# Mutating a nanobody against an HMA domain-containing protein

The target is an HMA domain-containing protein from Alphaproteobacteria.

Target sequence: MCSCQKPSNATSQTVPTPSQSGLHFRVDDMTCGHCADTIKKAIETSVPGTTVNADPASKLVSVTGPADFAALKAIVTAAGYTPSASPVAA

Starting nanobody, numbered sequentially like the target: QVQLQESGGGLVQPGGSLRLSCAASGRTDGIINMSWFRQAPGKEREFVAVAIVADDRTFYADSVQGRFTVSRDDAKNTVYLQMNSLKPEDTAVYYCAILLLISHHGLETYWGQGTQVTVSS

All structures and binding outcomes described here are computed predictions, not measurements.

## R57→H + L107→M

Predicted binding for the R57→H + L107→M variant falls far below the baseline, the best design so far, which here is the starting nanobody. In that design, CDR2 residue R57 forms a salt bridge with target D68, while CDR3 residue L107 lies against helical T38, K41 and A42 of the target. Histidine is shorter than arginine and mostly uncharged, and methionine is more flexible than leucine. Either could weaken an anchor, but the variant has no reliable pose to inspect.

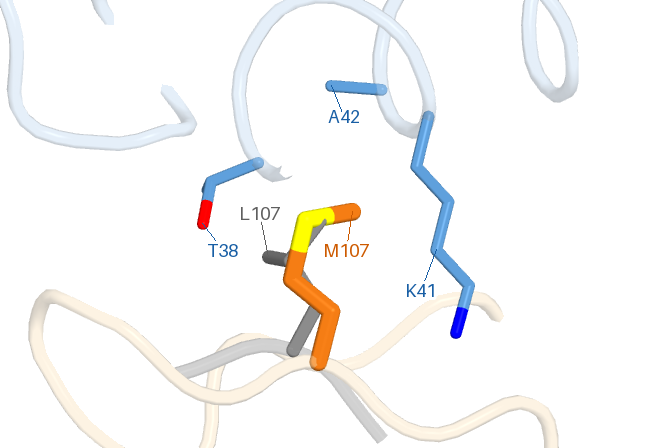
L107→M beside target T38, K41 and A42, with the old side chain gray, the new one orange and target residues blue. These views use one predicted model apiece and draw its polar contacts as dashes; the discussion ignores those that don't recur across predictions.

## A54→L + F59→R + T109→R

As far as predicted binding goes, A54→L + F59→R + T109→R is highly detrimental. In the baseline's CDR2, A54 touches target A74 and F59 covers the target's V47–P48 loop; in CDR3, T109 grazes target K41. The model cannot place the variant with confidence. Plausible liabilities are extra bulk at 54, a charge on a nonpolar patch at 59, and repulsion between R109 and the lysine.

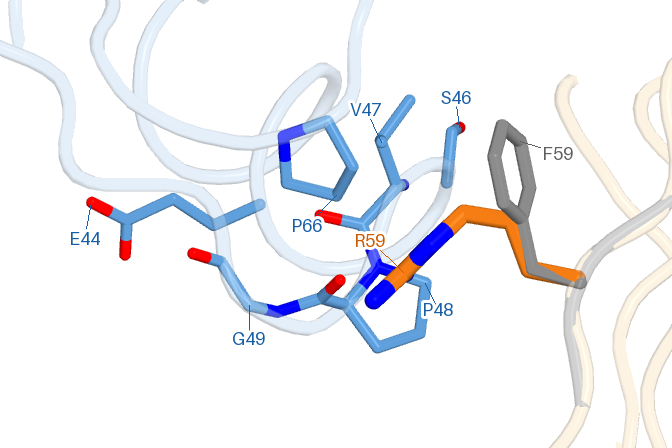
F59→R near target S46, V47 and P48, with the variant overlaid on the earlier design's pose.

## L101→R + G106→D

The expected effect of L101→R + G106→D on affinity is beneficial. Both sit in CDR3. R101 keeps the leucine's contact with target A79 and extends to G80, as its long aliphatic stem allows. G106 has no persistent partner, whereas D106 hydrogen bonds to target H34. That new polar contact is an attractive explanation, though the mutations are not tested separately. Both enter the baseline.

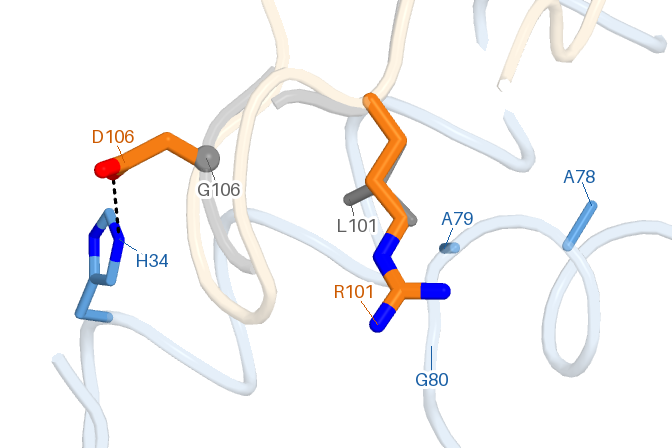
L101→R and G106→D with target H34, A78, A79 and G80.

## R57→K + L99→Y + L107→T

R57→K + L99→Y + L107→T leaves the modelled hold on the target far looser. K57 preserves the salt bridge to target D68, and Y99 in CDR3 retains contact with target K41 and A42 while adding a hydrogen bond to the T38 backbone. However, the smaller T107 gives up target A42, and binder F59 loses target P48. The lost nonpolar packing may outweigh the added hydrogen bond.

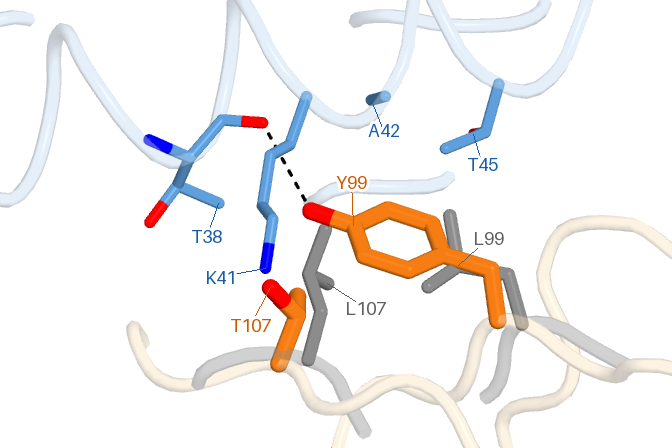
L99→Y and L107→T with target T38, K41, A42 and T45.

## R101→Q + H105→M + L107→E

With R101→Q + H105→M + L107→E, the predicted complex seems much more loosely bound, and no dependable pose emerges. The baseline's R101 rests on target A79 and G80, H105 makes backbone hydrogen bonds with target H34 and T38, and L107 covers T38 and A42. Putting a carboxylate on that last, largely nonpolar spot is probably costly, but with all these CDR3 positions changing, the cause stays open.

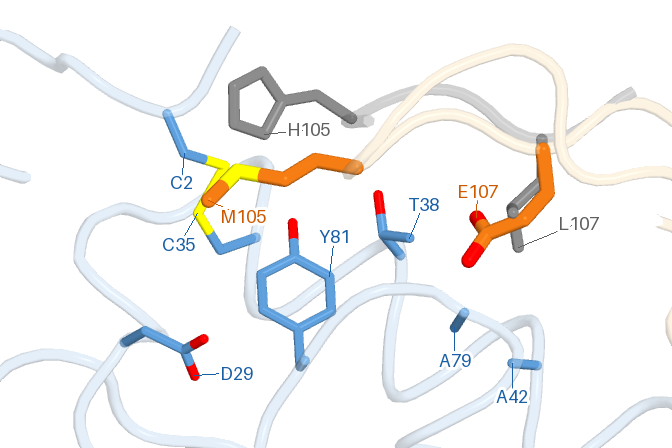
H105→M and L107→E near target C35, T38, A42 and Y81, overlaid on the earlier design's pose.

## N33→M + F59→L + H105→Y

The N33→M + F59→L + H105→Y variant is dropped, as it is predicted to bind far worse. The nanobody docks differently. CDR1 residue 33 trades hydrogen bonds with target T45 and S46 for packing against I75 and A78, and residue 59 moves from target V47 and P48 to A70 and A74. Y105 leans on target H34 and keeps a backbone bond to T38. Methionine cannot replace asparagine's polar contacts, which may help set the orientation.

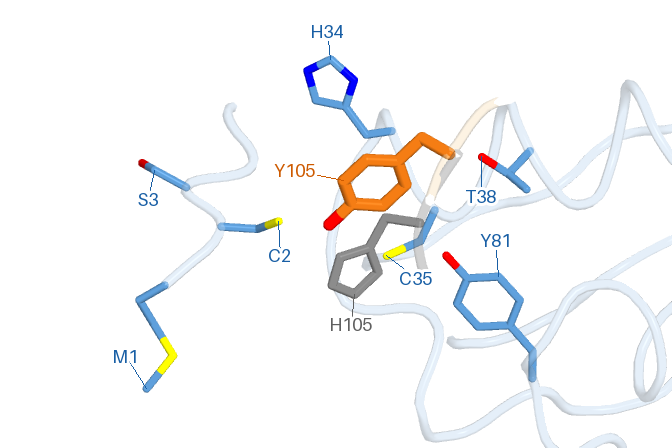
H105→Y with target H34, C35, T38 and Y81.

## V50→N + L99→I

For the V50→N + L99→I variant, computed binding shows a loss relative to the baseline. In CDR2, V50 packs against target S46 and P48; the asparagine instead hydrogen bonds to the backbone of T45 and S46. I99 shifts from target K41 and A42 to T45. The new bonds may not repay the cost of stripping water from an amide and surrendering the earlier packing.

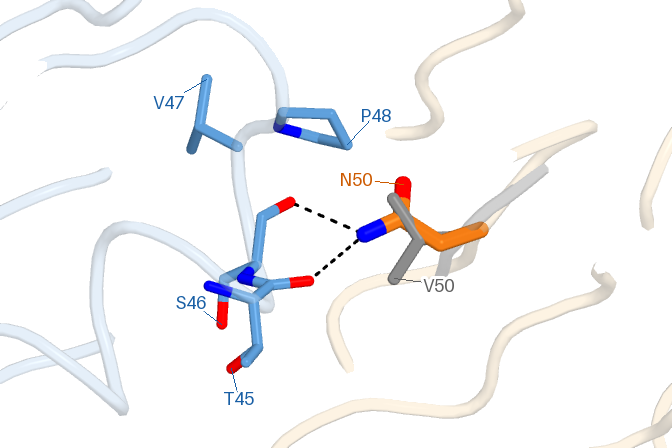
V50→N with target T45, S46, V47 and P48.

## N33→S + R57→M + R101→S

For predicted binding, N33→S + R57→M + R101→S is strongly detrimental. The variant yields no trustworthy pose, so the reasoning rests on the baseline. Serine may be too short to reach target T45 and S46 from position 33, or A79 and G80 from position 101, and M57 has no charge to pair with target D68.

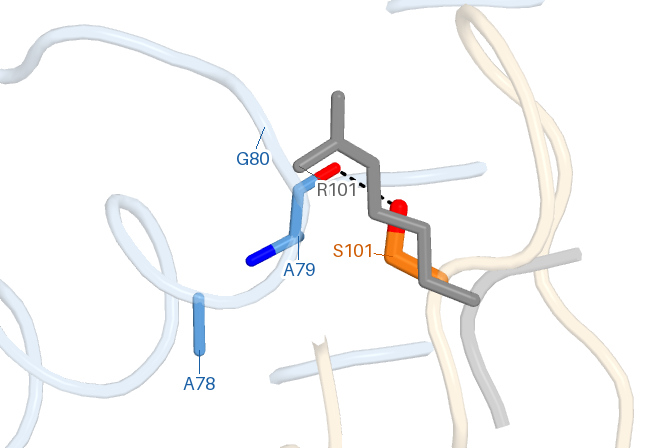
R101→S with target A78, A79 and G80.

## D55→R + L107→Q

The computed effect of D55→R + L107→Q on affinity is very unfavorable, and the docking is uncertain. CDR2 residue D55 faces target A71 and A74, while L107 faces target T38 and A42. Neither patch offers a complementary charge, so a long cation at one and a polar amide at the other probably suit them poorly.

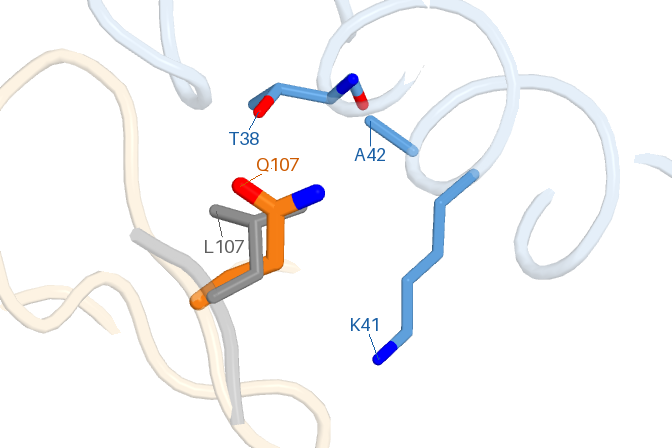
L107→Q near target T38, K41 and A42, overlaid on the earlier design's pose.

## A54→V + D55→I + T109→D

A54→V + D55→I + T109→D tightens the predicted hold on the target. V54 keeps target A74 and adds A78, while I55 extends the aspartate's footprint on A71 and A74 to include A70. Compact hydrophobic side chains make sense against this alanine-rich helix. Meanwhile, D109 turns a glancing contact with target K41 into a salt bridge. Any of these could contribute, and all are carried forward.

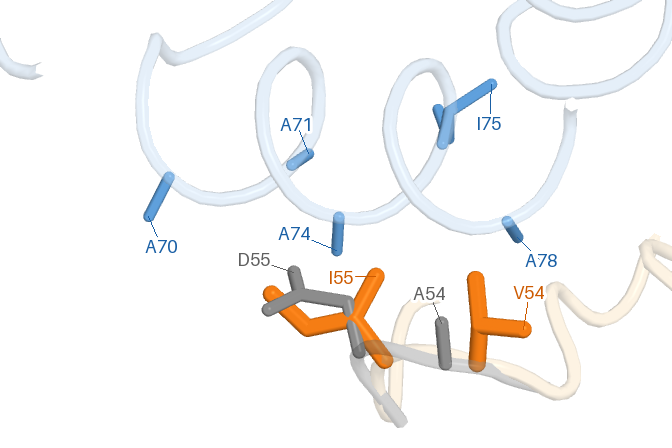
D55→I and A54→V against target A70, A71, A74, I75 and A78.

## V50→L + I55→M

With V50→L + I55→M, the modelled complex seems far more loosely bound and has no well-defined pose. Both mutations preserve hydrophobicity but replace a beta-branched side chain with a longer one. The fit of V50 against target S46 and P48, or of I55 against target A70, A71 and A74, may therefore depend on shape as well.

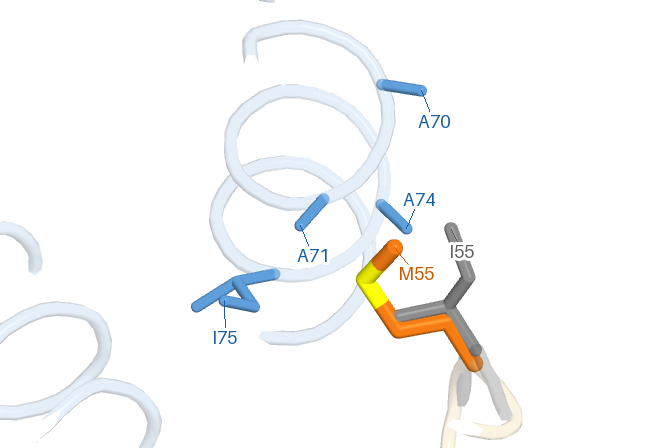
I55→M near target A70, A71, A74 and I75, overlaid on the earlier design's pose.

## L100→Q + L107→I

The L100→Q + L107→I variant is a keeper, predicted to bind better, and becomes the baseline. CDR3 residue 100 has no lasting target contact as either leucine or glutamine. I107 retains the leucine's contacts with target T38, A42 and A79 and adds K41, and binder H105 gains a backbone hydrogen bond with target Y81. Isoleucine's branching may seat the loop better, although an indirect effect of Q100 is also possible.

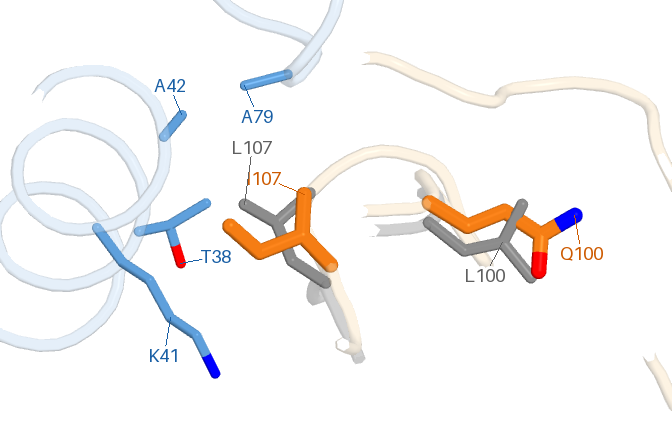
L107→I and L100→Q with target T38, K41, A42 and A79.

## I32→L + I107→F

Predicted binding for the I32→L + I107→F variant drops far below the baseline. CDR1 residue I32 normally rests on target A78 and A79, and I107 spans the target's helices from T38, K41 and A42 to A79. Phenylalanine may be too large there, or leucine the wrong shape at 32; without a credible pose, these cannot be distinguished.

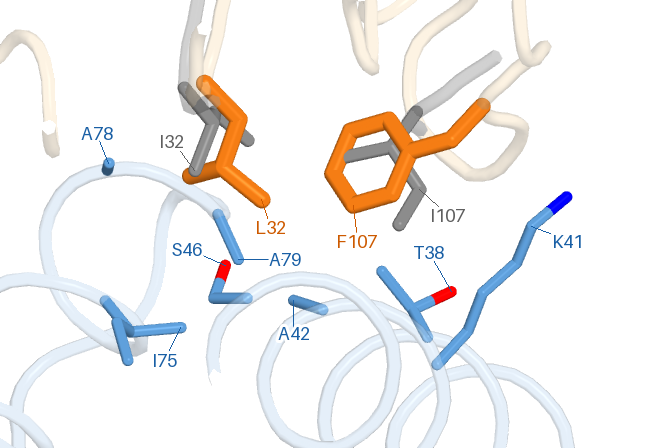
I107→F and I32→L with target T38, K41, A42, A78 and A79.

## I52→L + D106→H + I107→V

As far as modelled binding goes, I52→L + D106→H + I107→V is detrimental. L52 in CDR2 keeps the isoleucine's contacts with target S46 and I75, and binder V54 also reaches I75. The visible losses lie in CDR3: H106 lacks the aspartate's hydrogen bond to target H34, and the shorter V107 merely brushes target T38. Either loss could contribute.

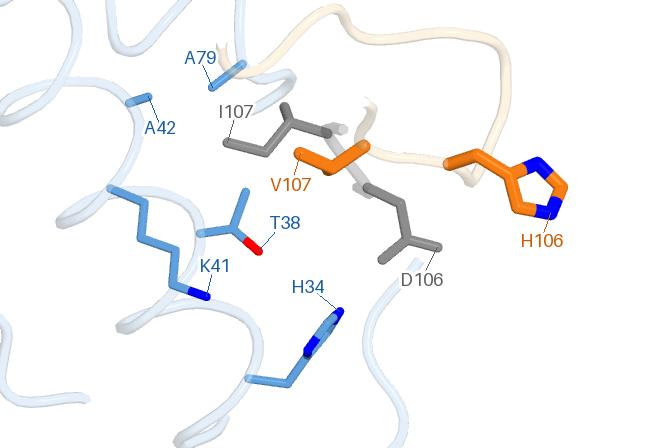
I107→V and D106→H with target H34, T38, K41, A42 and A79.

## I55→V + H105→R + I107→V

No real effect on affinity is expected from I55→V + H105→R + I107→V, and the baseline stays. V55 lets go of target A70, V107 keeps only target T38 and A79, and R105 exchanges the histidine's contacts with target G80 and Y81 for a backbone bond with H34. The contacts do not explain the parity. Still, valine is evidently tolerable at 107 in this combination, which shifts suspicion in the previous variant toward H106 or L52.

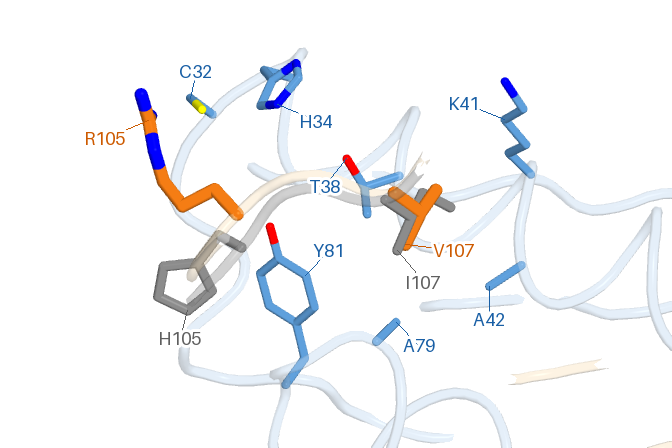
H105→R and I107→V with target H34, T38, A42, A79 and Y81.

## V54→I + R101→I

V54→I + R101→I leaves the predicted grip on the target much looser. I54 touches target A74 and A78 just as valine does, but I101 leaves target G80 and only skims A78. Elsewhere, binder I55 loses A70, I107 loses A79, and H105 swaps its backbone bond with target Y81 for one with T38. These scattered changes suggest that added bulk at 54 or lost reach at 101 unsettles the interface.

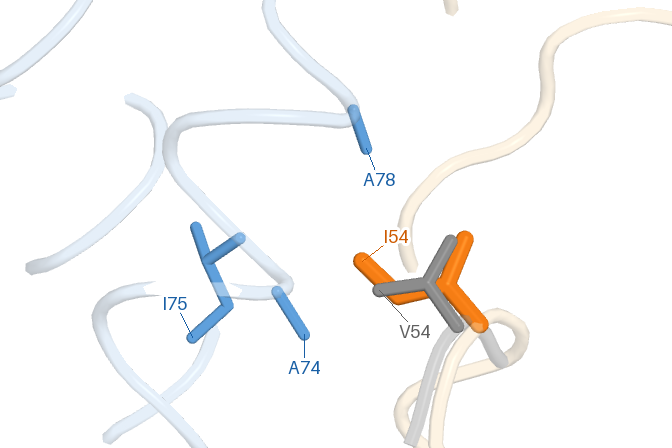
V54→I with target A74, I75 and A78.

## I32→T + N33→R + R57→Y

With I32→T + N33→R + R57→Y, the computed complex seems far more weakly bound, and its geometry is unresolved. Threonine offers target A78 and A79 less nonpolar surface, arginine may overfill the asparagine's site beside target T45 and S46, and tyrosine cannot form a salt bridge with target D68. Their separate effects are unknown.

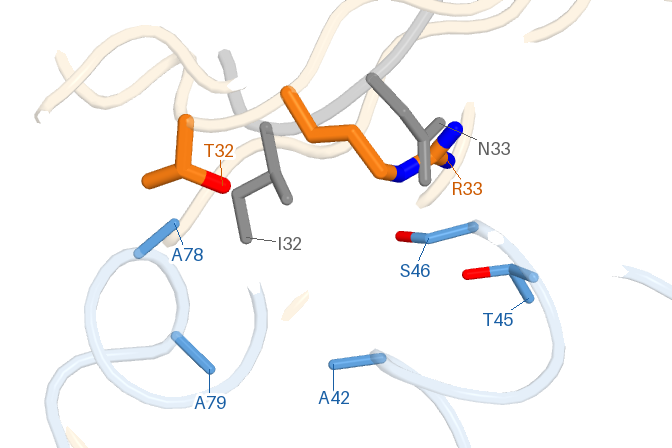
N33→R and I32→T with target A42, T45, S46, A78 and A79.

## The resulting design

The best design carries A54→V + D55→I + L100→Q + L101→R + G106→D + L107→I + T109→D. It is predicted to bind far better than the starting nanobody, with a confidently modelled interface.

Final sequence: QVQLQESGGGLVQPGGSLRLSCAASGRTDGIINMSWFRQAPGKEREFVAVAIVVIDRTFYADSVQGRFTVSRDDAKNTVYLQMNSLKPEDTAVYYCAILQRISHHDIEDYWGQGTQVTVSS

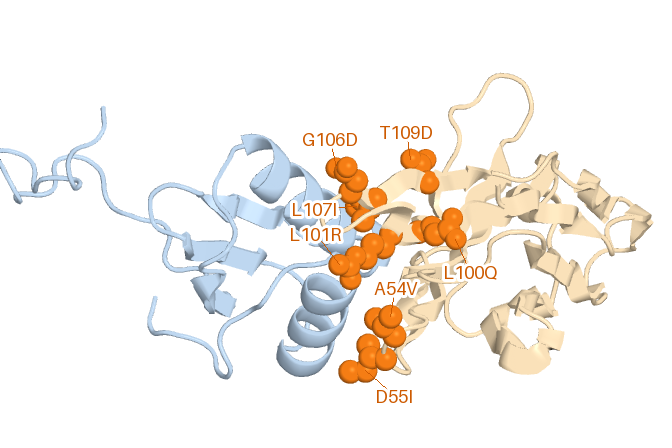
The whole final complex, with the target pale blue, the binder pale orange and side chains that differ from the start as orange spheres.

## What this target wants from a binder

The predictions favor compact, branched hydrophobic side chains against the target's helices. Binder I32, V54 and I55 cover the alanine-rich face from A70 to A79, I52 meets S46 and I75, L99 sits on A42, and I107 spans T38, K41, A42 and A79. Binder V50, F59 and framework F47 gather around target P48.

They also favor specific polar partners: binder N33 for target T45 and S46, R57 for D68, D106 for H34, and D109 for K41. Binder R101 and H105 meet the target's G80–Y81 loop, although H105 is replaceable in one combination.

The substitutions to avoid appear to be polar or bulky residues at 107, longer or polar ones at 50, long ones at 55, and anything larger than valine at 54. Every variant that replaces N33, R57, F59 or R101 is also predicted to bind far worse, even when lysine preserves the salt bridge at 57. Because mutations always come in groups, these preferences are inferences from combinations, and none is established for a single residue.